# Fitting a minibinder to stage V sporulation protein S

The binder covers a surface of stage V sporulation protein S, from an unclassified Paenibacillus, where a helix lies beside a strand and a connecting loop. Aromatic and small side chains line this patch, with lysines around its rim.

Target sequence: MAIARTGELATAGSQEEVVVYKVSTKTKVSFLSGAIASAIQSEKVTELQVVGAGALNQAMKSVAVARGMTVSNGYSLVVVPSFFDVEIDGERKTAIKLLVQSM

Starting minibinder, 65 residues: SIDEKLDTNELILYQYIEYKLEARGVSPERRAEFEAFFLENKPKLNPDQPFGDLARGMIRDFLAQ

Structure prediction before any mutation:
């Protein structure tokens, strides 16, 4: 929440860019967590796109590691999940996107 | 698209560096050259290096070109 007088100036027109990463069961937690931590420290939002339980596991482990990397600087990470559809090999599959940001 | 040419970890590194170049104010014209640079240089990556070192090294090499 932007504060109108001190933090606002995060003025109304500021844009947050969303950094998107596709996650799989082979994703290294060390890579993804570093990318997430960097985005948090730059006050950017990260969207993790996952299909299936294995990818979700790697994504959530990476969020957990990134939280440990950023907590000493006062960041509190939250994850907002939602469904979306993707087409893989001509077939529609239900995927999860995870928005990772600091509150 | 490039995501068809890269494995998941290469893609994460690629997208991270794209973001960093943009954040540093690298022009869109120069950033457009990064895709070819990354594809040419990814076979030289040591996957056992820490992510930050891989990213910093590749950024340095790209900007020196």
């Amino acid at each position: 929440m932007a504060i109108a007088r001190t933090g606002e100036l995060a003025t109304a027109g500021s844009q947050e860019e969303v950094v998107v990463y596709k996650v799989s069961t082979k994703t290294k937690v060390s890579f993804l967590s570093g990318a997430i931590a960097s985005a948090i420290q730059s006050e950017k939002v990260t969207e993790l796109q996952v299909v299936g339980a294995g990818a979700l596991n790697q994504a959530m482990k990476s969020v957990a590691v990134a939280r440990g990397m950023t907590v000493s600087n006062g960041y509190s990470l939250v994850v907002v999940p939602s469904f979306f559809d993707v087409e893989i090999d001509g077939e529609r599959k239900t995927a999860i996107k995870l928005l990772v940001q600091s509150m | 698209s490039i995501d068809e040419k890269l494995d998941t970890n290469e893609l994460i590194l690629y997208q991270y560096i794209e973001y960093k170049l943009e954040a540093r104010g690298v022009s869109p014209e120069r950033r457009a050259e990064f895709e070819a640079f990354f594809l040419e240089n990814k076979p030289k990556l040591n996957p056992d290096q820490p992510f930050g070192d891989l990213a910093r090294g590749m950024i340095r090499d790209f900007l020196a070109q």

All structures and binding effects here come from computation, not from experiment. Each step changes the binder and is compared with the reference, the best design so far, which at first is the starting one. Residues belong to the binder unless marked as the target's.

## Q15M and L54I

Q15, in helix 1, rests against target Y21, and L54, in helix 3, against target F31. What happens with methionine and isoleucine in their places?

The predicted loss is large, and no reliable binding arrangement emerges. Both new side chains are hydrophobic, so greasiness alone seems insufficient beside these rings.

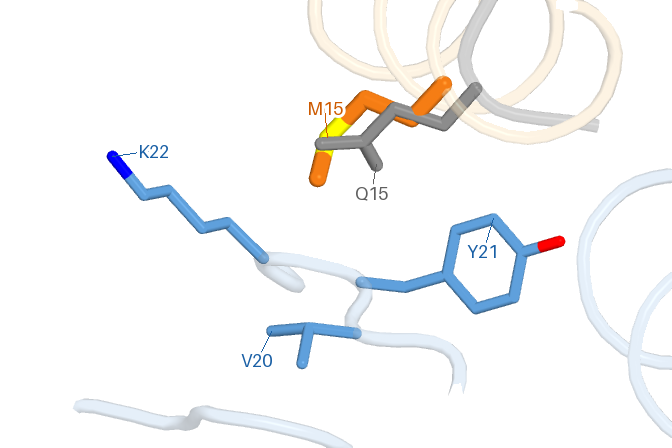
Q15M beside target V20, Y21 and K22, with the old side chain gray, the new one orange and target residues blue. Here and below, any dashes link polar atoms that lie close in one sampled model; a bond that most other predictions lack is treated as absent in the text.

## E22A and F51Y

E22, in helix 1, lies near the like charge of target E17, while F51, in helix 3, covers target F31, G34 and A35. How does removing the charge and adding a hydroxyl play out?

Predicted binding is reduced, and the binder's placement becomes uncertain. Any relief from repulsion may be outweighed by pressing a polar group against a nonpolar patch.

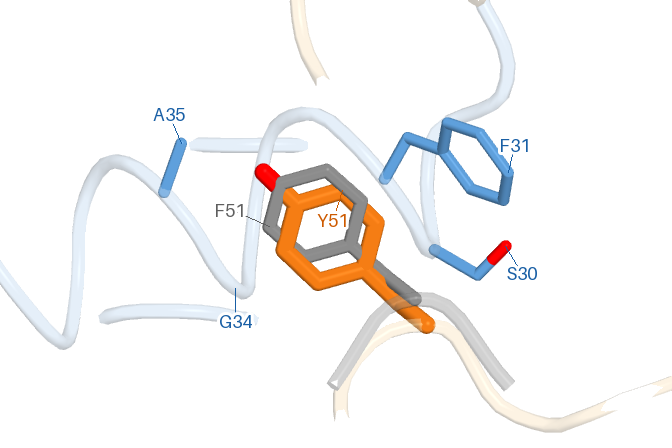
F51Y with target S30, F31, G34 and A35.

## Y19F and F51Y

Y19, in helix 1, leans on target V19 and K44, and F51 on the target helix. What if the two rings trade their hydroxyl?

Predicted binding falls sharply, with no dependable model of the complex. F51Y has now appeared in two losses, which casts suspicion on it without isolating it.

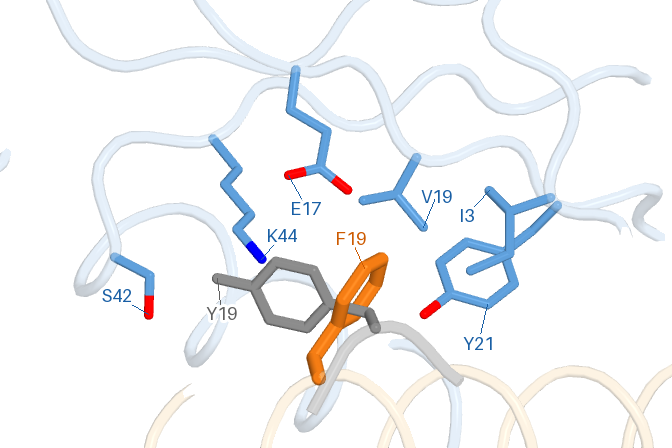
Y19F near target V19, Y21, S42 and K44.

## N9S and K20V

Both positions lie in helix 1. N9 hydrogen-bonds to the backbone of target K26 and K28 and touches target T27, K28 and F31, while K20 hydrogen-bonds to target S38. Can shorter side chains serve?

The result is a large predicted loss and no settled position. Serine may be too short to bridge the loop, and valine's side chain cannot hydrogen-bond.

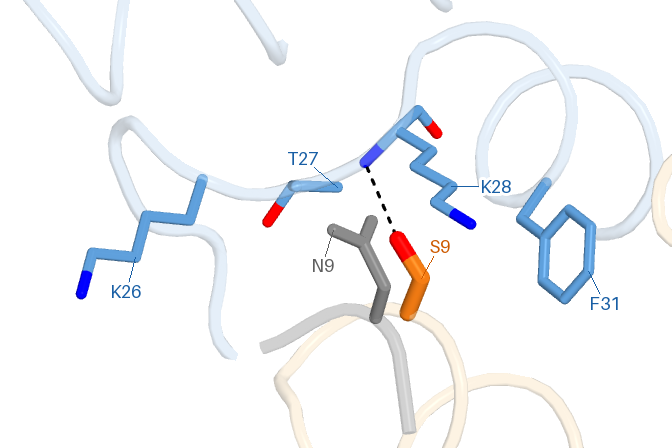
N9S beside target K26, T27, K28 and F31.

## Y19N and E33A

Y19 lies against target V19 and K44, whereas E33, in helix 2, has no lasting target contact. What comes of shrinking both?

This is a predicted gain, and the design carrying both changes becomes the reference. N19 only grazes target V19, Y21 and K44, A33 stays clear, and F51 loses touch with target A35. These contacts do not explain the gain.

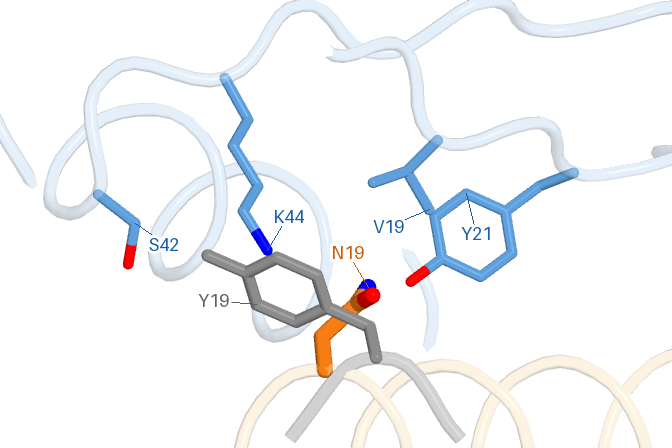
Y19N with target V19, Y21, S42 and K44.

## K5F and N9D

K5 sits in the opening loop without a stable target contact, and N9 grips the backbone of the target loop. How do a ring and an acid fare here?

Predicted binding is greatly reduced, leaving no credible bound structure. Aspartate resembles asparagine in shape but lacks its hydrogen-bond donor, which the target backbone may need.

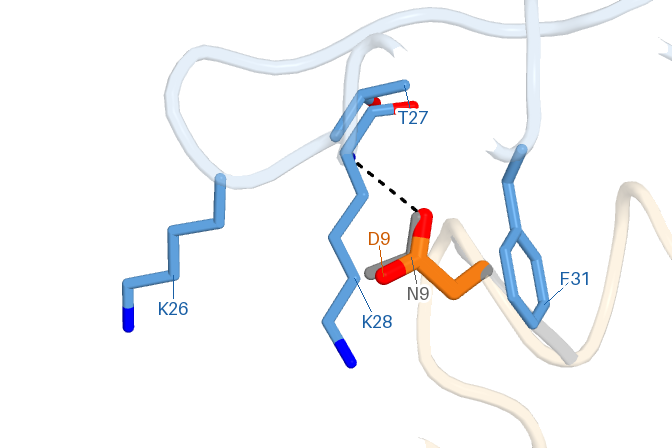
N9D against target K26, T27, K28 and F31.

## N9D and Q15H

N9 bonds to the target loop, and Q15 meets target Y21. What does aspartate do when paired with a histidine next to that ring?

A large predicted loss follows, and the binder cannot be placed with confidence. The missing donor is again a plausible cause, though histidine may contribute.

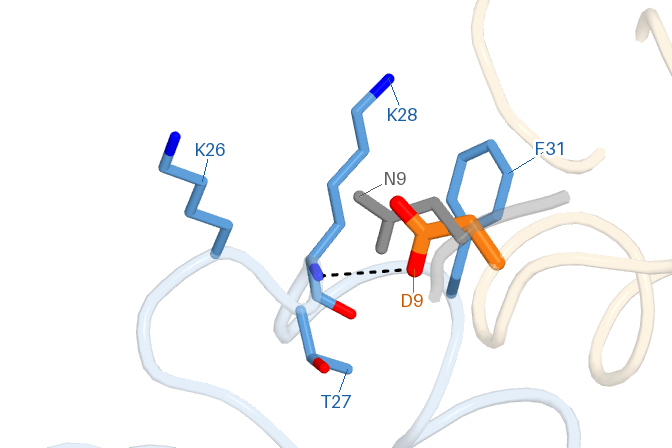
N9D near the loop formed by target K26, T27 and K28.

## K5F and L6D

Neither K5 nor L6, both in the opening loop, touches the target consistently. Does their chemistry matter?

Predicted binding drops steeply, with no well-defined complex. Direct contacts offer no explanation, but losing a positive charge and adding a negative one might disturb the binder's own shape.

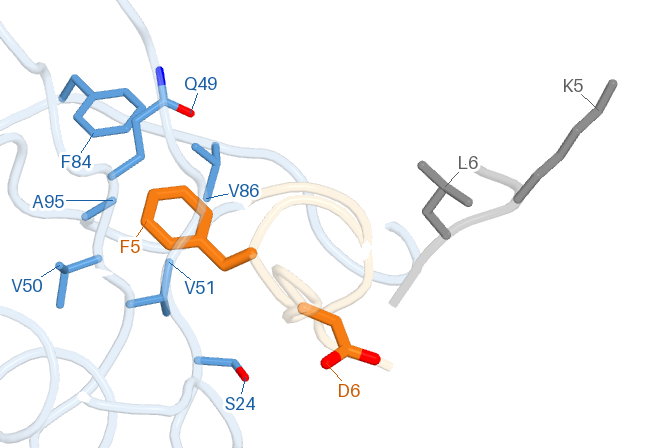
K5F and L6D laid onto the reference pose, with target residues including S24, Q49, V50 and F84.

## N19P and P47I

N19 brushes target V19, Y21 and K44, and the loop residue P47 brushes target K28. What if one position gains a proline and the other gives one up?

The pair brings a large predicted loss and no trustworthy placement. Proline lacks the backbone hydrogen that a helix needs, so it probably distorts helix 1, while isoleucine may loosen the loop.

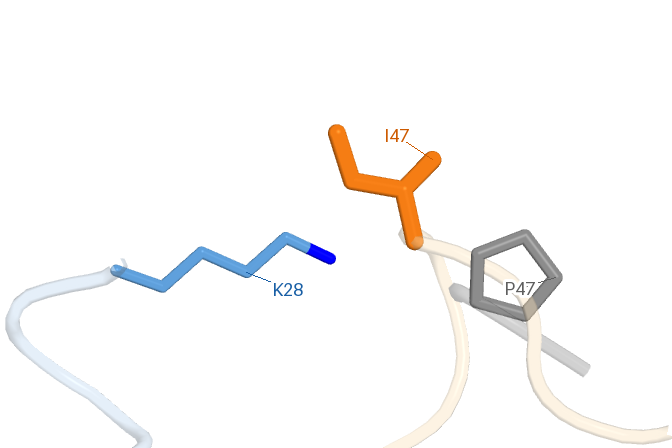
P47I laid onto the reference pose beside target K28.

## N9D and P50S

N9 holds the target loop, while P50, just before helix 3, makes no regular target contact. What is the effect of aspartate and serine together?

Predicted binding is much reduced, and the bound arrangement is unresolved. N9D has now accompanied large losses with three different partners, which suggests that the amide matters.

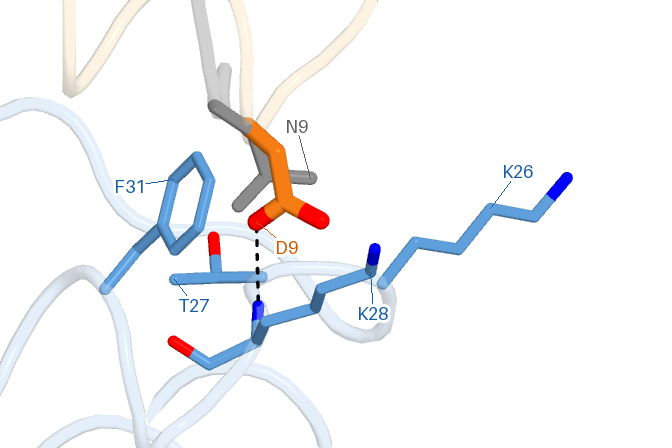
N9D with target K26, T27, K28 and F31.

## Y16V and F51K

Y16, in helix 1, lies over target A35 and S38, and F51 over target F31 and G34. Can valine and lysine stand in for the rings?

The predicted loss is heavy, with no convincing fit. Valine probably covers too little of the target helix, and lysine brings charge to a nonpolar spot.

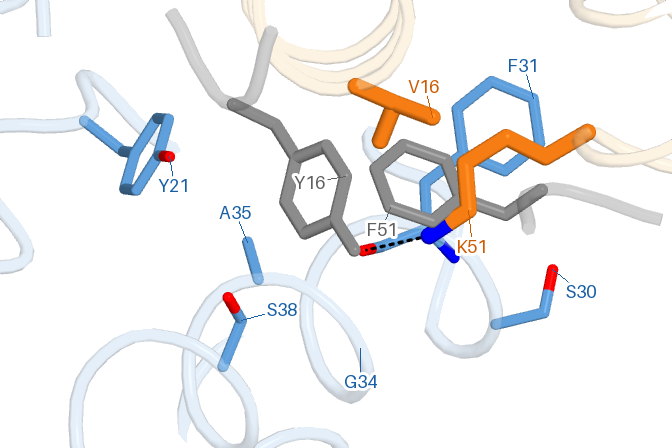
F51K and Y16V near target Y21, F31, G34, A35 and S38.

## I12E and E22L

I12, in helix 1, nestles among target Y21, F31 and L32, while E22 just reaches target K44. What if their acidic and hydrophobic characters are exchanged?

Predicted binding is strongly reduced, and no clear complex forms in the model. Burying glutamate among hydrophobic groups is a likely cost.

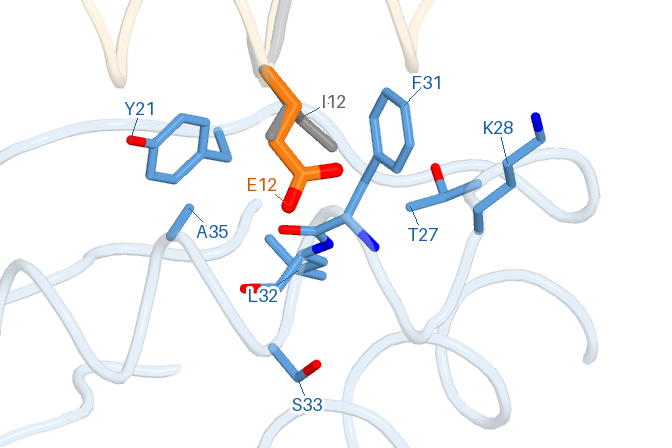
I12E laid onto the reference pose among target Y21, F31, L32 and A35.

## Y16H and F51W

Y16 covers target A35 and S38, and F51 covers target F31 and G34. How do a smaller ring at 16 and a larger one at 51 compare?

They give a predicted loss. W51 extends to target A35, but H16 only skims target Y21 and S38. Thinner coverage at 16 may outweigh the extra reach at 51.

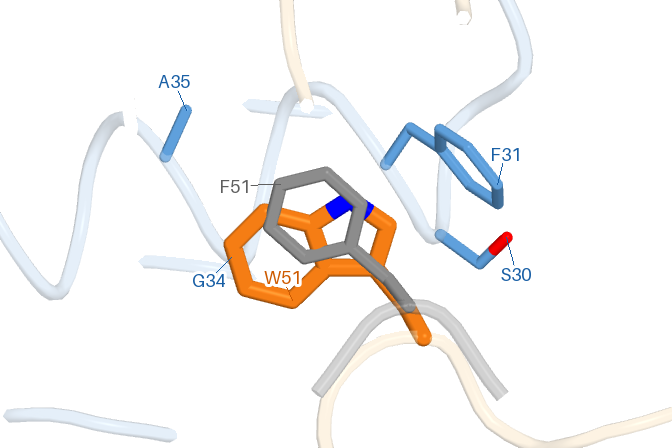
F51W over target S30, F31, G34 and A35.

## Y16F and F51N

Y16 and F51 both rest on the target helix, around target S38 and F31 respectively. What follows when the first becomes less polar and the second more so?

Predicted binding is reduced. F16 lies against target G34, A35 and S38, and N51 touches target F31 and hydrogen-bonds to its backbone. That bond may not repay the lost hydrophobic surface, though the missing hydroxyl at 16 could also count.

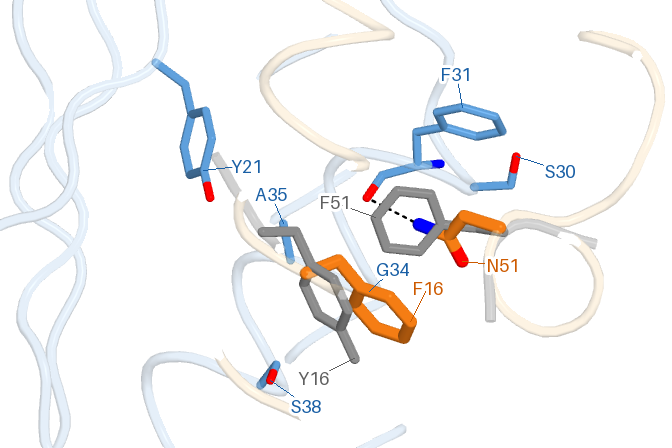
Y16F and F51N with target Y21, F31, G34, A35 and S38.

## Y16T and L54F

Y16 contacts target A35 and S38, and L54 contacts target F31. What if a ring leaves helix 1 and another appears in helix 3?

The outcome is a predicted loss. T16 hydrogen-bonds to target Y21, F54 makes no lasting contact, and L45 now meets target F31. The new interactions apparently fail to replace the original packing.

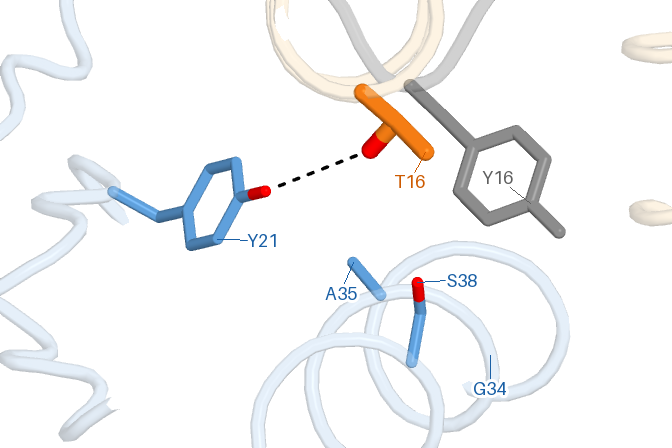
Y16T near target Y21, G34, A35 and S38.

## I12K and E22K

I12 sits among target Y21, F31 and L32, and E22 at the edge of target K44. How do two lysines behave?

Predicted binding is far weaker, with no reliable placement. Like glutamate, lysine at 12 probably buries a charge, and K22 may repel target K44.

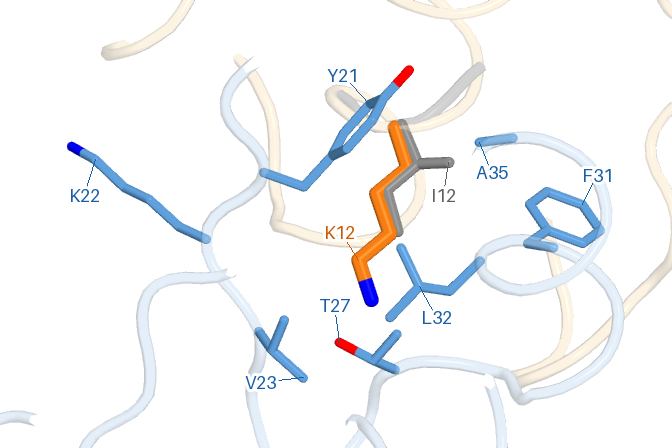
I12K laid onto the reference pose among target Y21, T27, F31 and L32.

## I12V and N19F

I12 touches target Y21, F31 and L32, while N19 lightly meets target V19, Y21 and K44. What does trimming one and enlarging the other achieve?

Predicted binding is reduced. V12 keeps target Y21 and F31 but loses L32, and F19 settles against target V19 and K44. Y16 gains a hydrogen bond to target S38 and F51 regains target A35, while T8 loses its bond to the backbone of target K22. The contacts give no clear cause, although the result fits a preference for asparagine over rings at 19.

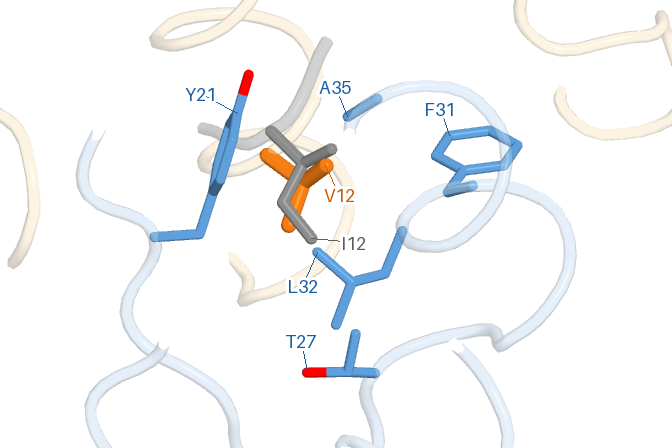
I12V with target Y21, T27, F31, L32 and A35.

## I12A and Q15D

I12 fills the space by target Y21, F31 and L32, and Q15 rests on target Y21. What happens with alanine and a short acid?

The predicted gain is large, and both changes enter the new reference. A12 touches only target F31, while D15 forms a salt bridge with target R5 and both hydrogen-bonds to and lies against target Y21.

The binder also shifts. D3 meets target R5, L13 meets target F31, and T8 leaves target K26 and T27 for target Y21. Alanine may make room for this movement while aspartate secures it, but their contributions cannot be separated.

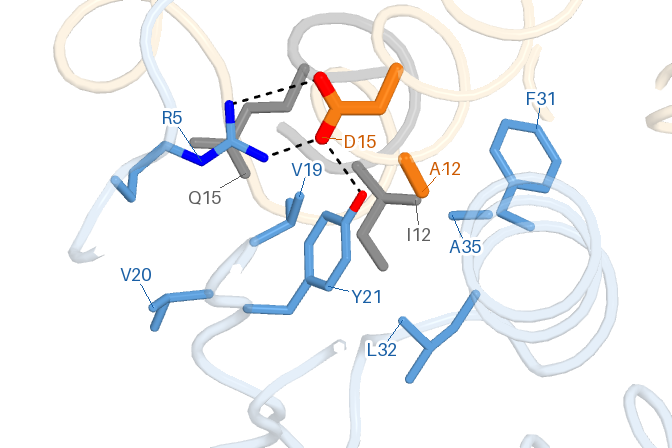
I12A and Q15D with target R5, Y21, F31 and L32.

## E22Q and F51L

E22 grazes target K44, and F51 now spans target S30, F31 and G34. What do a neutral amide and a leucine do here?

Predicted binding is essentially unchanged, so the reference stays. Q22 still grazes target K44, and L51 keeps target F31 and G34. Hydrophobic cover at 51 seems possible without a ring.

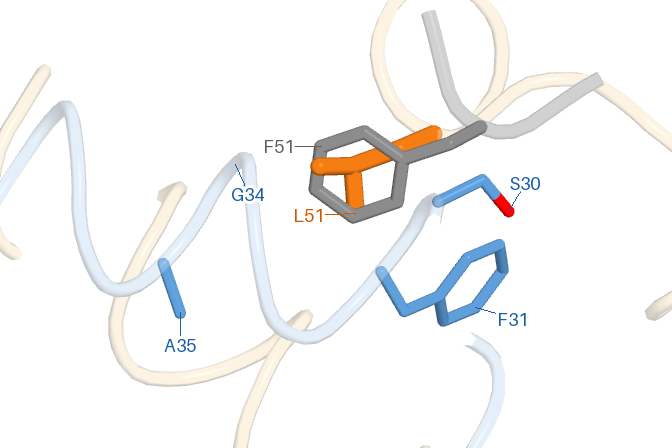
F51L beside target S30, F31, G34 and A35.

## What the predictions favor

The best design carries I12A, Q15D, Y19N and E33A. Its interface is modelled with confidence, and its predicted binding is greatly improved over the start.

Final sequence: SIDEKLDTNELALYDYIENKLEARGVSPERRAAFEAFFLENKPKLNPDQPFGDLARGMIRDFLAQ

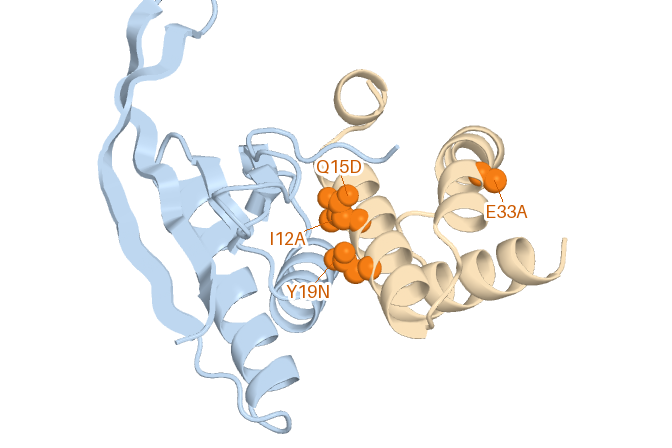
The final complex, with the target pale blue, the binder pale orange and side chains that differ from the start as orange spheres.

The predictions favor hydrophobic cover around target F31, supplied by A12, L13, L54 and phenylalanine or perhaps leucine at 51. Tyrosine at 16 covers target G34 and S38, and every design replacing it shows a predicted loss.

Polar anchors surround that center. Asparagine at 9 bonds to the backbone of target K26 and K28, supported by backbone bonds between T8 and target K22 and between P47 and target K28. Aspartate at 15, paired with a small residue at 12, engages target R5 and Y21. Asparagine at 19 ends up hydrogen-bonding to target S38 and K44.

The models argue against charge at 12, polar or charged groups at 51, aspartate or serine at 9, and proline within helix 1. Even the opening loop deserves care, despite its sparse contacts. Because every change comes paired with another, these preferences remain inferences.